Designing a Minibinder for a DUF3368 Protein

The target was the DUF3368 domain-containing protein from Desulfobacterales.

Target sequence: MVVSDSSPLIALSSVDRLDLLKLLFDTVIIPVVVHDEVVGITSKNHGELPSFIRIEPVATEFPVRFLKLNLHTGESEAIALALERGIQGIILDDKHAREIATDLGLKVIGTLGLLILAKRKGFLLEVRLLITQIIERVNFRIAPSVLNRALSLIDEPSL

Starting binder sequence: MSSSEELEELLKELEKLLKDLIKGKNGKKPSEYRSKVEEIAFKFNKKSKSNKDKKSKRAFLKLIFKIWKALRQQ

A model of the two together, with the target as the first chain:
């Protein structure tokens, strides 16, 4: 199981592939603020998320308060929730959030990384097509050099 | 004193606080440690600037997390 921030959920929802999260991680845990943000942006299933995405409160505000000095609320609560529950894996896209989560001992994967993992496990045939749609539909930001390097590692053509 | 030296002194204060907490011999309540952490954090946030202080900000969060873990285990 893993904890997730809003960006990966919004991205995968935009291409109807939230199922990849169940296939890779079985259960996804999100803070209330992340849930509210995602359902406020997406209209799929009338704003409902699949049952394998579980909403959990952050039980203590320490160190959430200090994380919020440097990060958005969703990222801060996701990191705090993972640390509090002893969940080692977290899905984060923001570079600064990923660095902080790594510093605190969490295992970080991003949206592009999880798509690559899904292909390697046989759950996804072509990452290139899906990431192109995500970029177009939700203005997902990724450096072209990072994207093309990742695609070459899984033997897919550059964009 | 430079901004970098001031941040380093605040980090050393946090390190001392963590060592004191781990030793557990001082009779201080968890609330006293939390209050001191809040005081240091306020000074740190005022003195830390944008990207030039990134390394110090990460060290700060690591120490805050270690103190939190130690308090939680009590």
């Amino acid at each position: 199981m893993v904890v997730s921030d809003s960006s990966p959920l919004i991205a995968l929802s935009s291409v109807d592939r939230l199922d990849l999260l169940k296939l890779l991680f079985d259960t996804v845990i999100i803070p209330v603020v992340v849930h509210d943000e995602v359902v406020g942006i997406t209209s799929k299933n009338h704003g409902e998320l699949p049952s394998f995405i579980r909403i959990e409160p952050v039980a203590t505000e320490f160190p959430v308060r200090f994380l919020k000095l440097n990060l958005h609320t969703g990222e801060s609560e996701a990191i705090a929730l993972a640390l509090e529950r002893g969940i080692q894996g977290i899905i984060l896209d923001d570079k600064h959030a990923r660095e902080i989560a790594t510093d605190l001992g969490l295992k970080v994967i991003g949206t592009l990384g999880l798509l690559i993992l899904a292909k390697r496990k046989g759950f996804l045939l072509e990452v290139r097509l899906l990431i192109t749609q995500i970029i177009e539909r939700v203005n997902f930001r990724i450096a072209p050099s990072v994207l093309n390097r990742a695609l070459s590692l899984i033997d897919e053509p550059s964009l | 004193m430079s901004s970098s030296e001031e941040l380093e002194e605040l980090l050393k204060e946090l390190e001392k606080l963590l060592k004191d907490l781990i030793k557990g011999k001082n009779g201080k309540k968890p609330s006293e440690y939390r209050s001191k952490v809040e005081e240091i954090a306020f000074k740190f946030n005022k003195k830390s600037k944008s990207n030039k202080d990134k390394k110090s900000k990460r060290a700060f969060l690591k120490l805050i997390f270690k103190i939190w873990k130690a308090l939680r285990q009590q």

All structures and outcomes here came from computed predictions, not from measurements.

Step 1. K49T+K69G replaced the binder's Lys49, in a loop, and Lys69, in helix 3, neither of which touched the target steadily. The pair was predicted to render the binder less potent than the starting design and was dropped. The new residues made no steady contact either, and binder Ile64 lost its packing on target Phe66. Glycine tends to loosen helices, which may have unsettled helix 3.

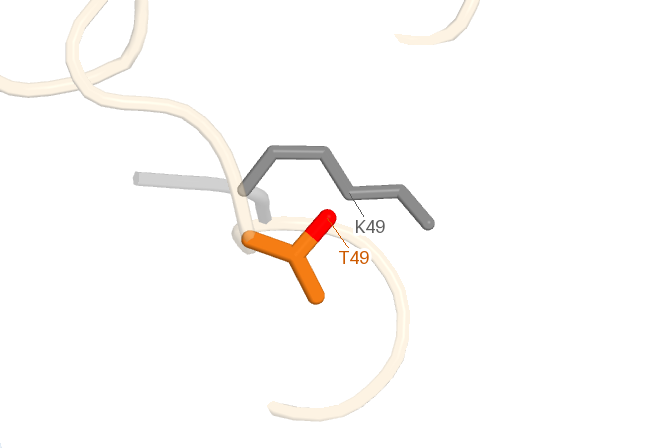
Close-up of K49T, old side chain gray and new one orange, with no target residue (blue in these close-ups) near enough to be drawn. These views use one predicted model apiece and draw its polar contacts as dashes; a bond that most other predictions lack is treated as absent in the text.

Step 2. E38A+F65V changed binder Glu38, in helix 2, which formed a salt bridge with target Arg65, and binder Phe65, in helix 3, which packed against target Leu83 and Leu104. Computed binding came out weaker than for the starting design, which was retained. Alanine gave up the salt bridge, while valine still reached both leucines but offered less hydrophobic surface. Either loss could have been responsible.

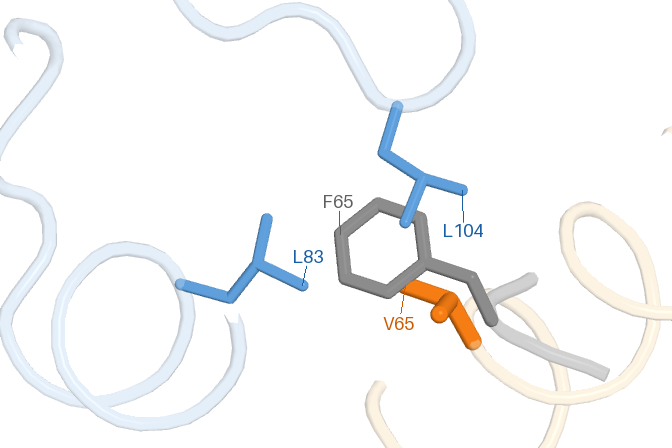
F65V beside target Leu83 and Leu104.

Step 3. R34Y+S35E+L61T+I64V altered binder Arg34 and Ser35, in helix 2 and without steady contacts, along with two helix 3 residues. Leu61 lay against target Phe66, Leu67 and Ile100, and Ile64 against target Phe62 and Phe66. The model rated this a superior binder, and it became the best design so far. Binder Tyr34 and Glu38 now packed on target Phe62, and binder Phe65 reached target Phe66. Thr61 met target Phe66 and Leu104, Val64 kept both aromatic partners, and Glu35 stayed free. The added ring and the smaller helix 3 side chains plausibly allowed a closer fit, though no replacement could be credited alone.

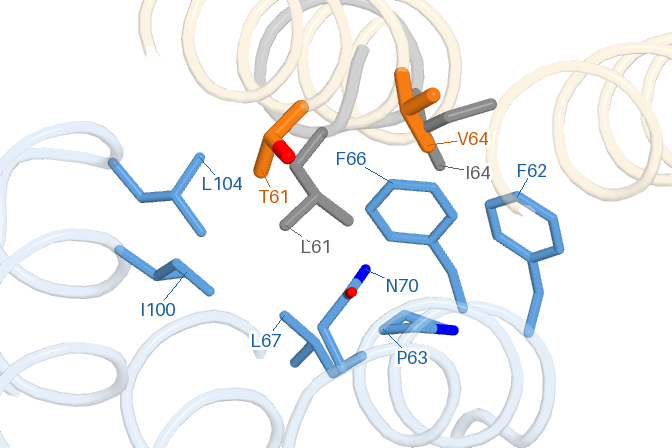
L61T and I64V among target residues including Phe62, Phe66, Leu67, Ile100 and Leu104.

Step 4. R58E+V64Q replaced binder Arg58, in helix 3 and salt-bridged to target Asp103, and binder Val64, which rested on target Phe62 and Phe66. The predictions made this binder far less potent than the best design so far, and it was discarded. No reliable complex was found. Glutamate would presumably have faced a like charge, and glutamine would have pressed a polar amide against aromatic rings.

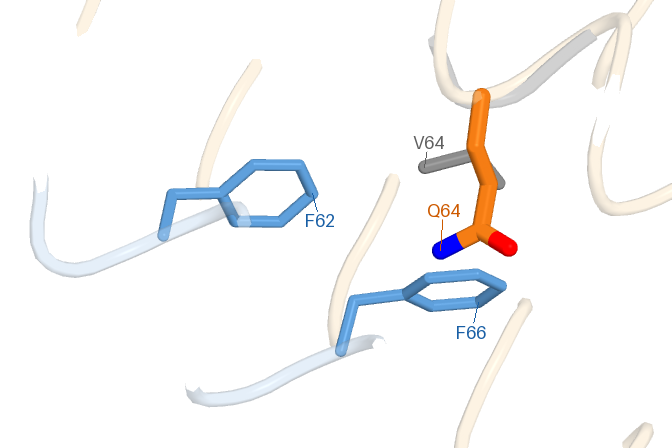
V64Q laid onto the earlier pose, with target Phe62 and Phe66.

Step 5. L17I+V37I+K52E changed binder Val37, in helix 2, which touched target Phe62, plus Leu17 in helix 1 and Lys52 in helix 3, which had no steady partners. Predicted binding came out stronger, making this the best design so far. Ile37 still packed on target Phe62, and the other two stayed out of contact. Isoleucine's extra carbon may have covered the ring better, but the contacts did not establish a cause.

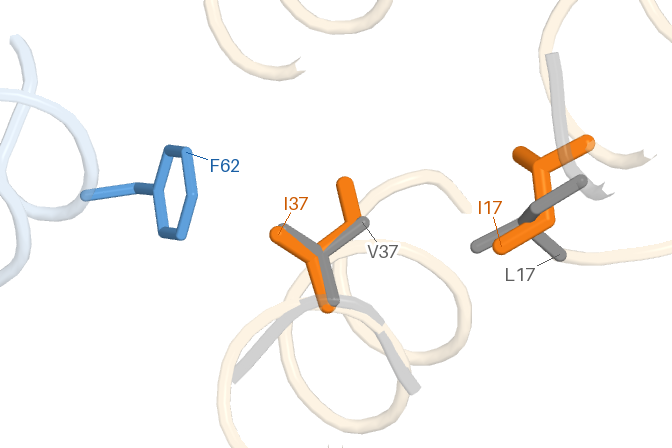
V37I and L17I, with target Phe62.

Step 6. N45T+R58K+V64L+W68N altered binder Asn45, in helix 2, which grazed target Leu69 and Asn70; Arg58, paired with target Asp103; and Val64, on target Phe62 and Phe66. It also replaced binder Trp68, in helix 3, which spanned target Thr60, Pro63, Leu83 and Glu84. The result was modelled as a far inferior binder and set aside. No dependable pose emerged. Losing tryptophan's broad ring was a likely cost, although the other replacements could also have contributed.

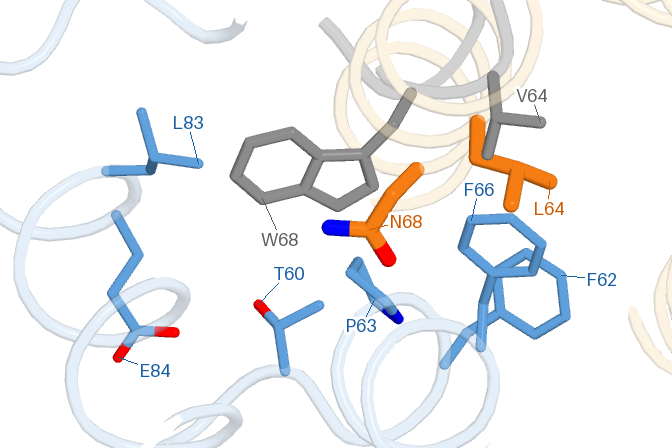
W68N and V64L with target Thr60, Phe62, Pro63, Phe66, Leu83 and Glu84.

Step 7. Y34R+R58K+T61W+V64Y changed binder Tyr34, on target Phe62; Arg58, bridged to target Asp103; Thr61, on target Phe66 and Leu104; and Val64, on target Phe62 and Phe66. Together they rendered the binder far less potent in the model, and none was kept. The complex could not be placed with confidence. Large rings at binder positions 61 and 64, a helical turn apart, probably crowded the region around target Phe66.

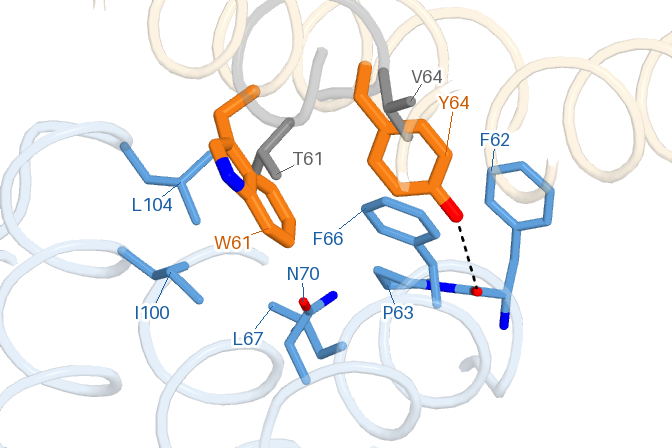
T61W and V64Y among target residues including Phe62, Phe66, Leu67 and Leu104.

Step 8. R58H+F65L+R72K replaced three binder residues along helix 3. Arg58 paired with target Asp103, Phe65 contacted target Pro63, Phe66, Leu67, Leu83 and Leu104, and Arg72 packed on target Glu84 and hydrogen-bonded to its backbone. Computed binding came out much weaker than for the best design so far, which stood. His58 traded the salt bridge for contacts with target Asn70 and Ile100, Leu65 lost target Phe66 and Leu83, and Lys72 only brushed target Glu84. New contacts near target Leu69 and Asn70 suggested that the helix had shifted without recovering its losses.

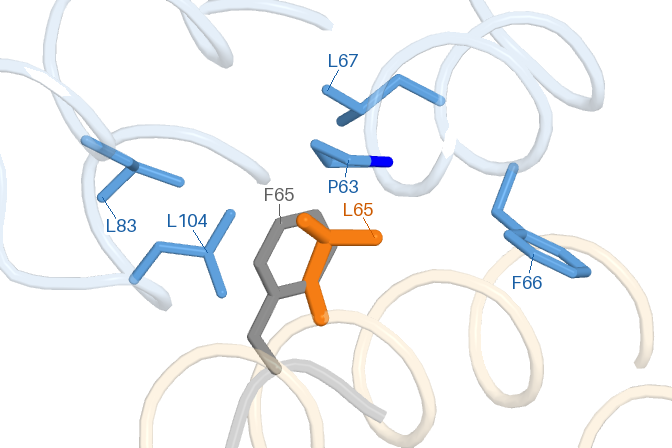
F65L with target Pro63, Phe66, Leu67, Leu83 and Leu104.

Step 9. K46A+K54Y changed binder Lys46, in helix 2 and without a steady partner, and Lys54, in helix 3, which formed a salt bridge with target Glu99. The variant was predicted to be an inferior binder and was not kept. Ala46 made no contact, and Tyr54 hydrogen-bonded to target Glu99. A neutral hydroxyl was probably a poor substitute for a positive charge beside that carboxylate.

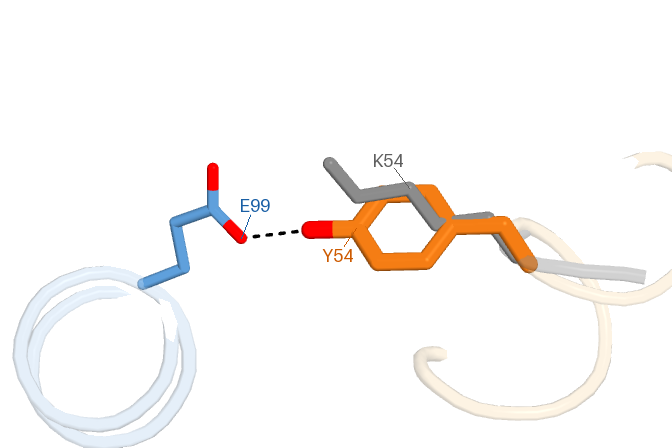
K54Y beside target Glu99.

Step 10. K23S+K54R+K55E replaced binder Lys54, the partner of target Glu99, and two lysines lacking steady contacts, in helices 1 and 3 respectively. The set was expected to render the binder far less potent and was rejected. Ser23 and Glu55 stayed free. Arg54 kept the salt bridge but came close to the like charge of target Lys95. Binder Thr61 and Phe65 also lost target Phe66, while contacts appeared at target Leu69 and Asn70. Repulsion may have helped displace the binder, so a conserved charge was no guarantee.

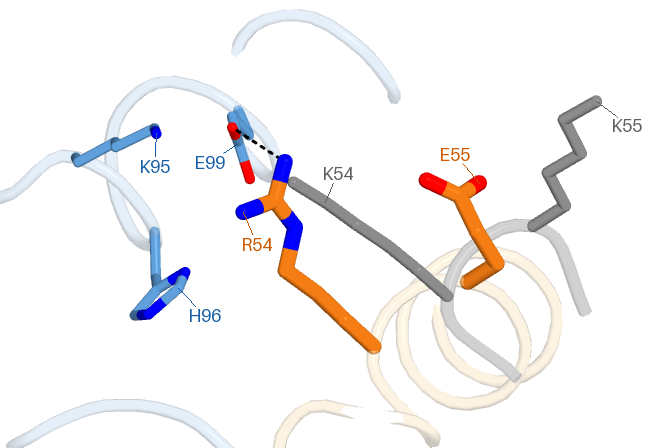
K54R and K55E with target Lys95, His96 and Glu99.

Step 11. L7A+K16D+F42V+K69E changed binder Leu7 and Lys16 in helix 1 and Phe42 in helix 2, none in steady contact, and Lys69, which skimmed target Leu104. Predicted binding came out about equal to that of the best design so far, which stayed in place. None of the new residues held a contact, and binder Arg72 stopped packing on target Glu84. These peripheral positions apparently tolerated considerable change.

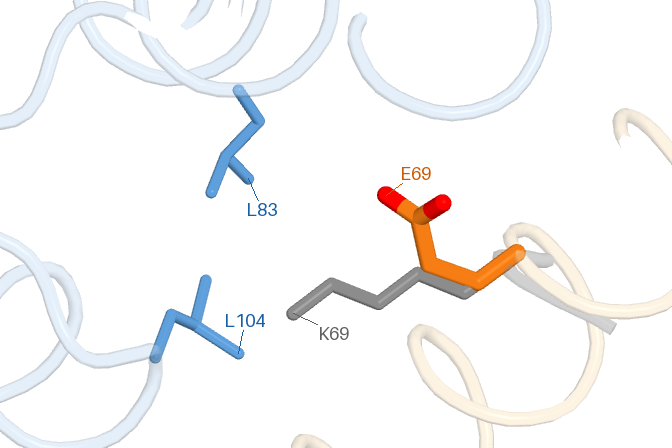
K69E with target Leu83 and Leu104.

Step 12. I37V+N51D+T61I altered binder Ile37, on target Phe62; Asn51, in helix 3 and without a steady partner; and Thr61, on target Phe66 and Leu104. The model judged this an inferior binder, and it was dropped. Val37 retained its partner, Asp51 stayed free, and Ile61 added target Ile100, while binder Arg72 lost its packing on target Glu84. The result was consistent with step 5 in favoring isoleucine at binder position 37, although neither step isolated it.

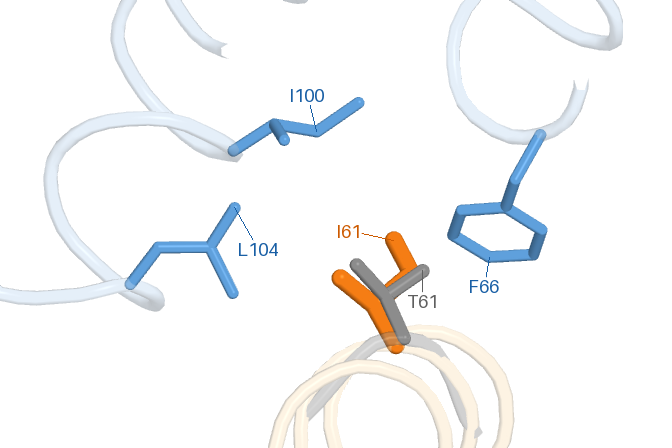
T61I with target Phe66, Ile100 and Leu104.

Step 13. A41L+K62Q+F65Y replaced binder Ala41, in helix 2 against target Phe66; Lys62, in helix 3 against target Asp103; and Phe65, in the hydrophobic patch from target Pro63 to Leu104. These were predicted to render the binder far less potent and were abandoned. Leu41 still met target Phe66, but Gln62 scarcely reached target Asp103, and Tyr65 held only target Leu83 and Leu104. The hydroxyl may have suited that patch poorly, or the bulkier Leu41 may have pushed the surfaces apart.

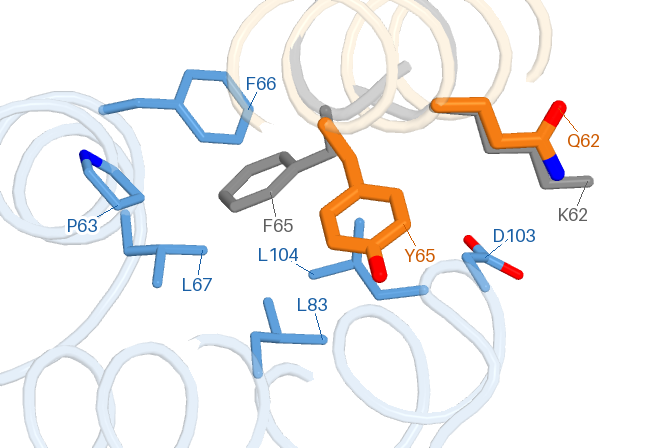
F65Y and K62Q among target residues including Phe66, Leu83, Asp103 and Leu104.

Step 14. N45T+V64L changed binder Asn45, lightly touching target Leu69 and Asn70, and Val64, against target Phe62 and Phe66. Modelled binding came out much weaker than for the best design so far, which was retained. Thr45 packed on target Leu69, but Leu64 lost target Phe62, and binder Thr61 and Phe65 lost target Phe66. Since valine and isoleucine had both reached the two rings from binder position 64, branching close to the backbone may have mattered there.

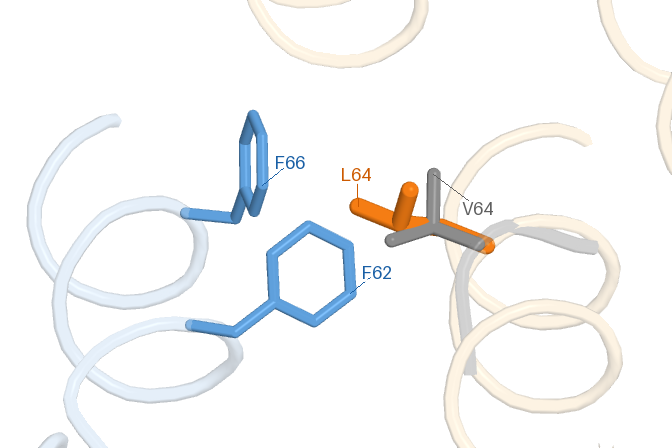
V64L with target Phe62 and Phe66.

Step 15. F65L+K69A replaced binder Phe65, which lay on target Pro63, Phe66, Leu67, Leu83 and Leu104, and Lys69, at the edge of target Leu104. The prediction was an inferior binder, so neither was kept. Ala69 had no partner, and Leu65 again missed target Phe66 and Leu83, probably for want of the ring's reach. Binder Arg58 gained a salt bridge with target Glu99. The milder decline than in step 8 suggested that replacing binder Arg58 or Arg72 had cost something there.

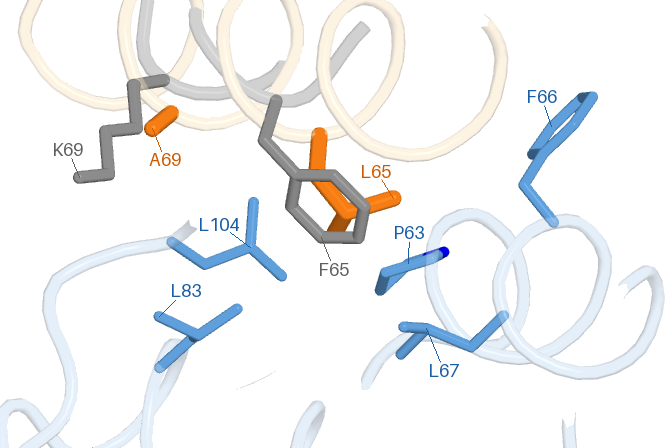
F65L and K69A with target Pro63, Phe66, Leu67, Leu83 and Leu104.

Step 16. V64Q+F65M changed the adjacent binder residues that together covered target Phe62, Phe66 and the neighboring hydrophobic patch. The pair rendered the binder far less potent by prediction and was discarded. As in step 4, which also carried Gln64, no trustworthy pose was obtained. That recurrence cast suspicion on the polar amide, though flexible methionine may also have filled the patch less well than a rigid ring.

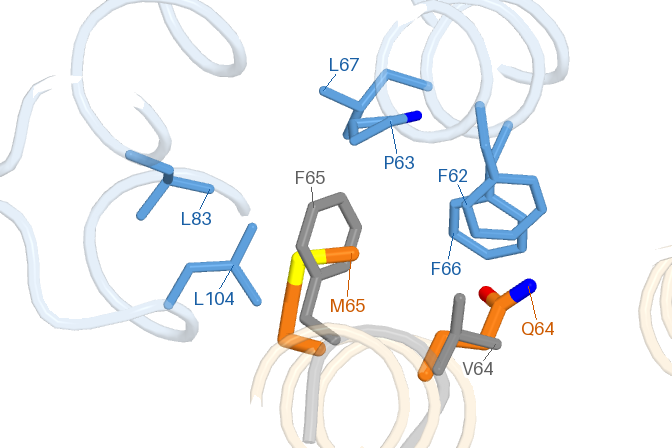
F65M and V64Q laid onto the earlier pose, with target residues including Phe62, Phe66, Leu83 and Leu104.

Step 17. L21V+F42V shortened binder Leu21, in helix 1, and Phe42, in helix 2, neither in steady contact with the target. Computed binding came out stronger, and this became the best design so far. Neither valine touched the target steadily, so the contacts offered no explanation. A change in the packing of the binder's own helices was possible, though F42V had brought no net gain among the replacements of step 11.

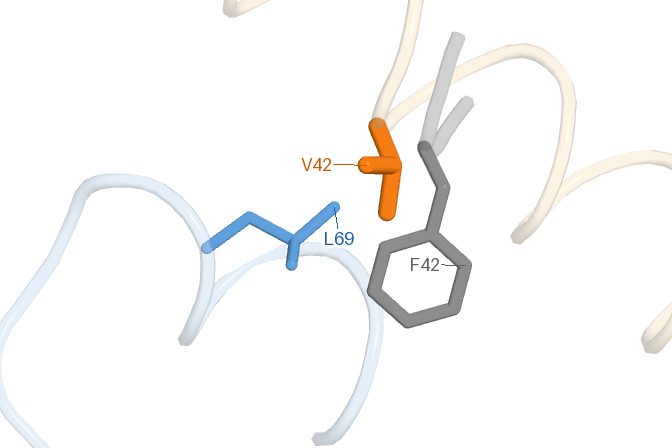
F42V with target Leu69.

Step 18. Y34F+R58D altered binder Tyr34, on target Phe62, and Arg58, which packed against target Asp103 and formed a salt bridge with it. The variant was predicted to be a far inferior binder and was not adopted. Phe34 preserved the ring contact, whereas Asp58 left target Asp103 and hydrogen-bonded to target His96. Binder Thr61 and Trp68 lost target Leu104 and Thr60, respectively. Charge reversal beside an acidic surface was the likelier cause.

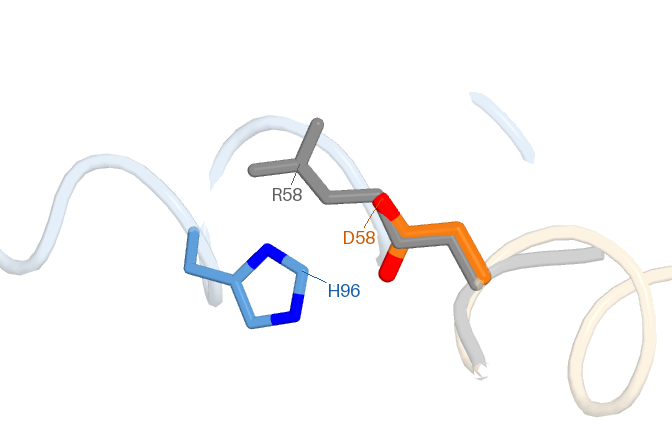
R58D with target His96, the old binder laid onto the new pose.

The best design overall came from step 17 and carried the replacements of steps 3, 5 and 17. Its interface was modelled with confidence, and its predicted binding was far better than that of the starting design.

Final binder sequence: MSSSEELEELLKELEKILKDVIKGKNGKKPSEYYEKIEEIAVKFNKKSKSNEDKKSKRAFTKLVFKIWKALRQQ

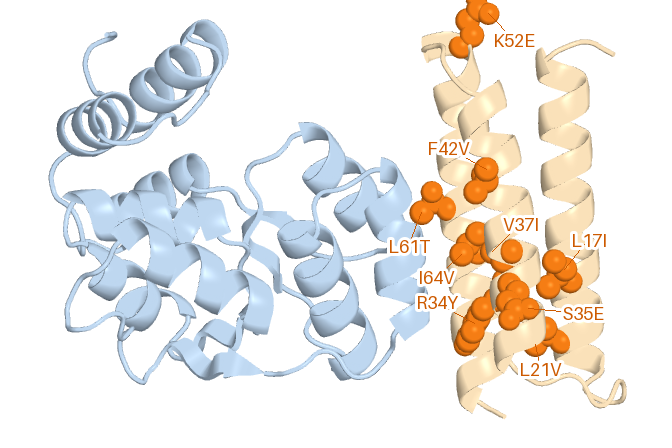
The final complex, target pale blue and binder pale orange, with side chains that differ from the start as orange spheres.

The predictions favored close hydrophobic packing around target Phe62 and Phe66. On binder helix 2, this meant an aromatic ring at position 34, isoleucine at 37 and a small residue at 41. On helix 3, compact Thr61 and Val64 accompanied Phe60 against target Phe66, while Phe65 covered the patch formed with target Pro63, Leu67, Leu83 and Leu104. Binder Trp68 extended the contact to target Thr60 and Glu84.

Around this core, the predictions favored complementary charges: binder Glu38 opposite target Arg65, Lys54 opposite target Glu99, and Arg58 and Lys62 beside target Asp103, with binder Arg72 resting on target Glu84. Every variant that replaced binder Arg58, Phe65 or Trp68 fared worse. The predictions also argued against large rings at binder positions 61 and 64, glutamine or leucine at 64, acids at 58, and arginine at 54 near target Lys95. Because replacements always came in groups, these preferences remained inferences.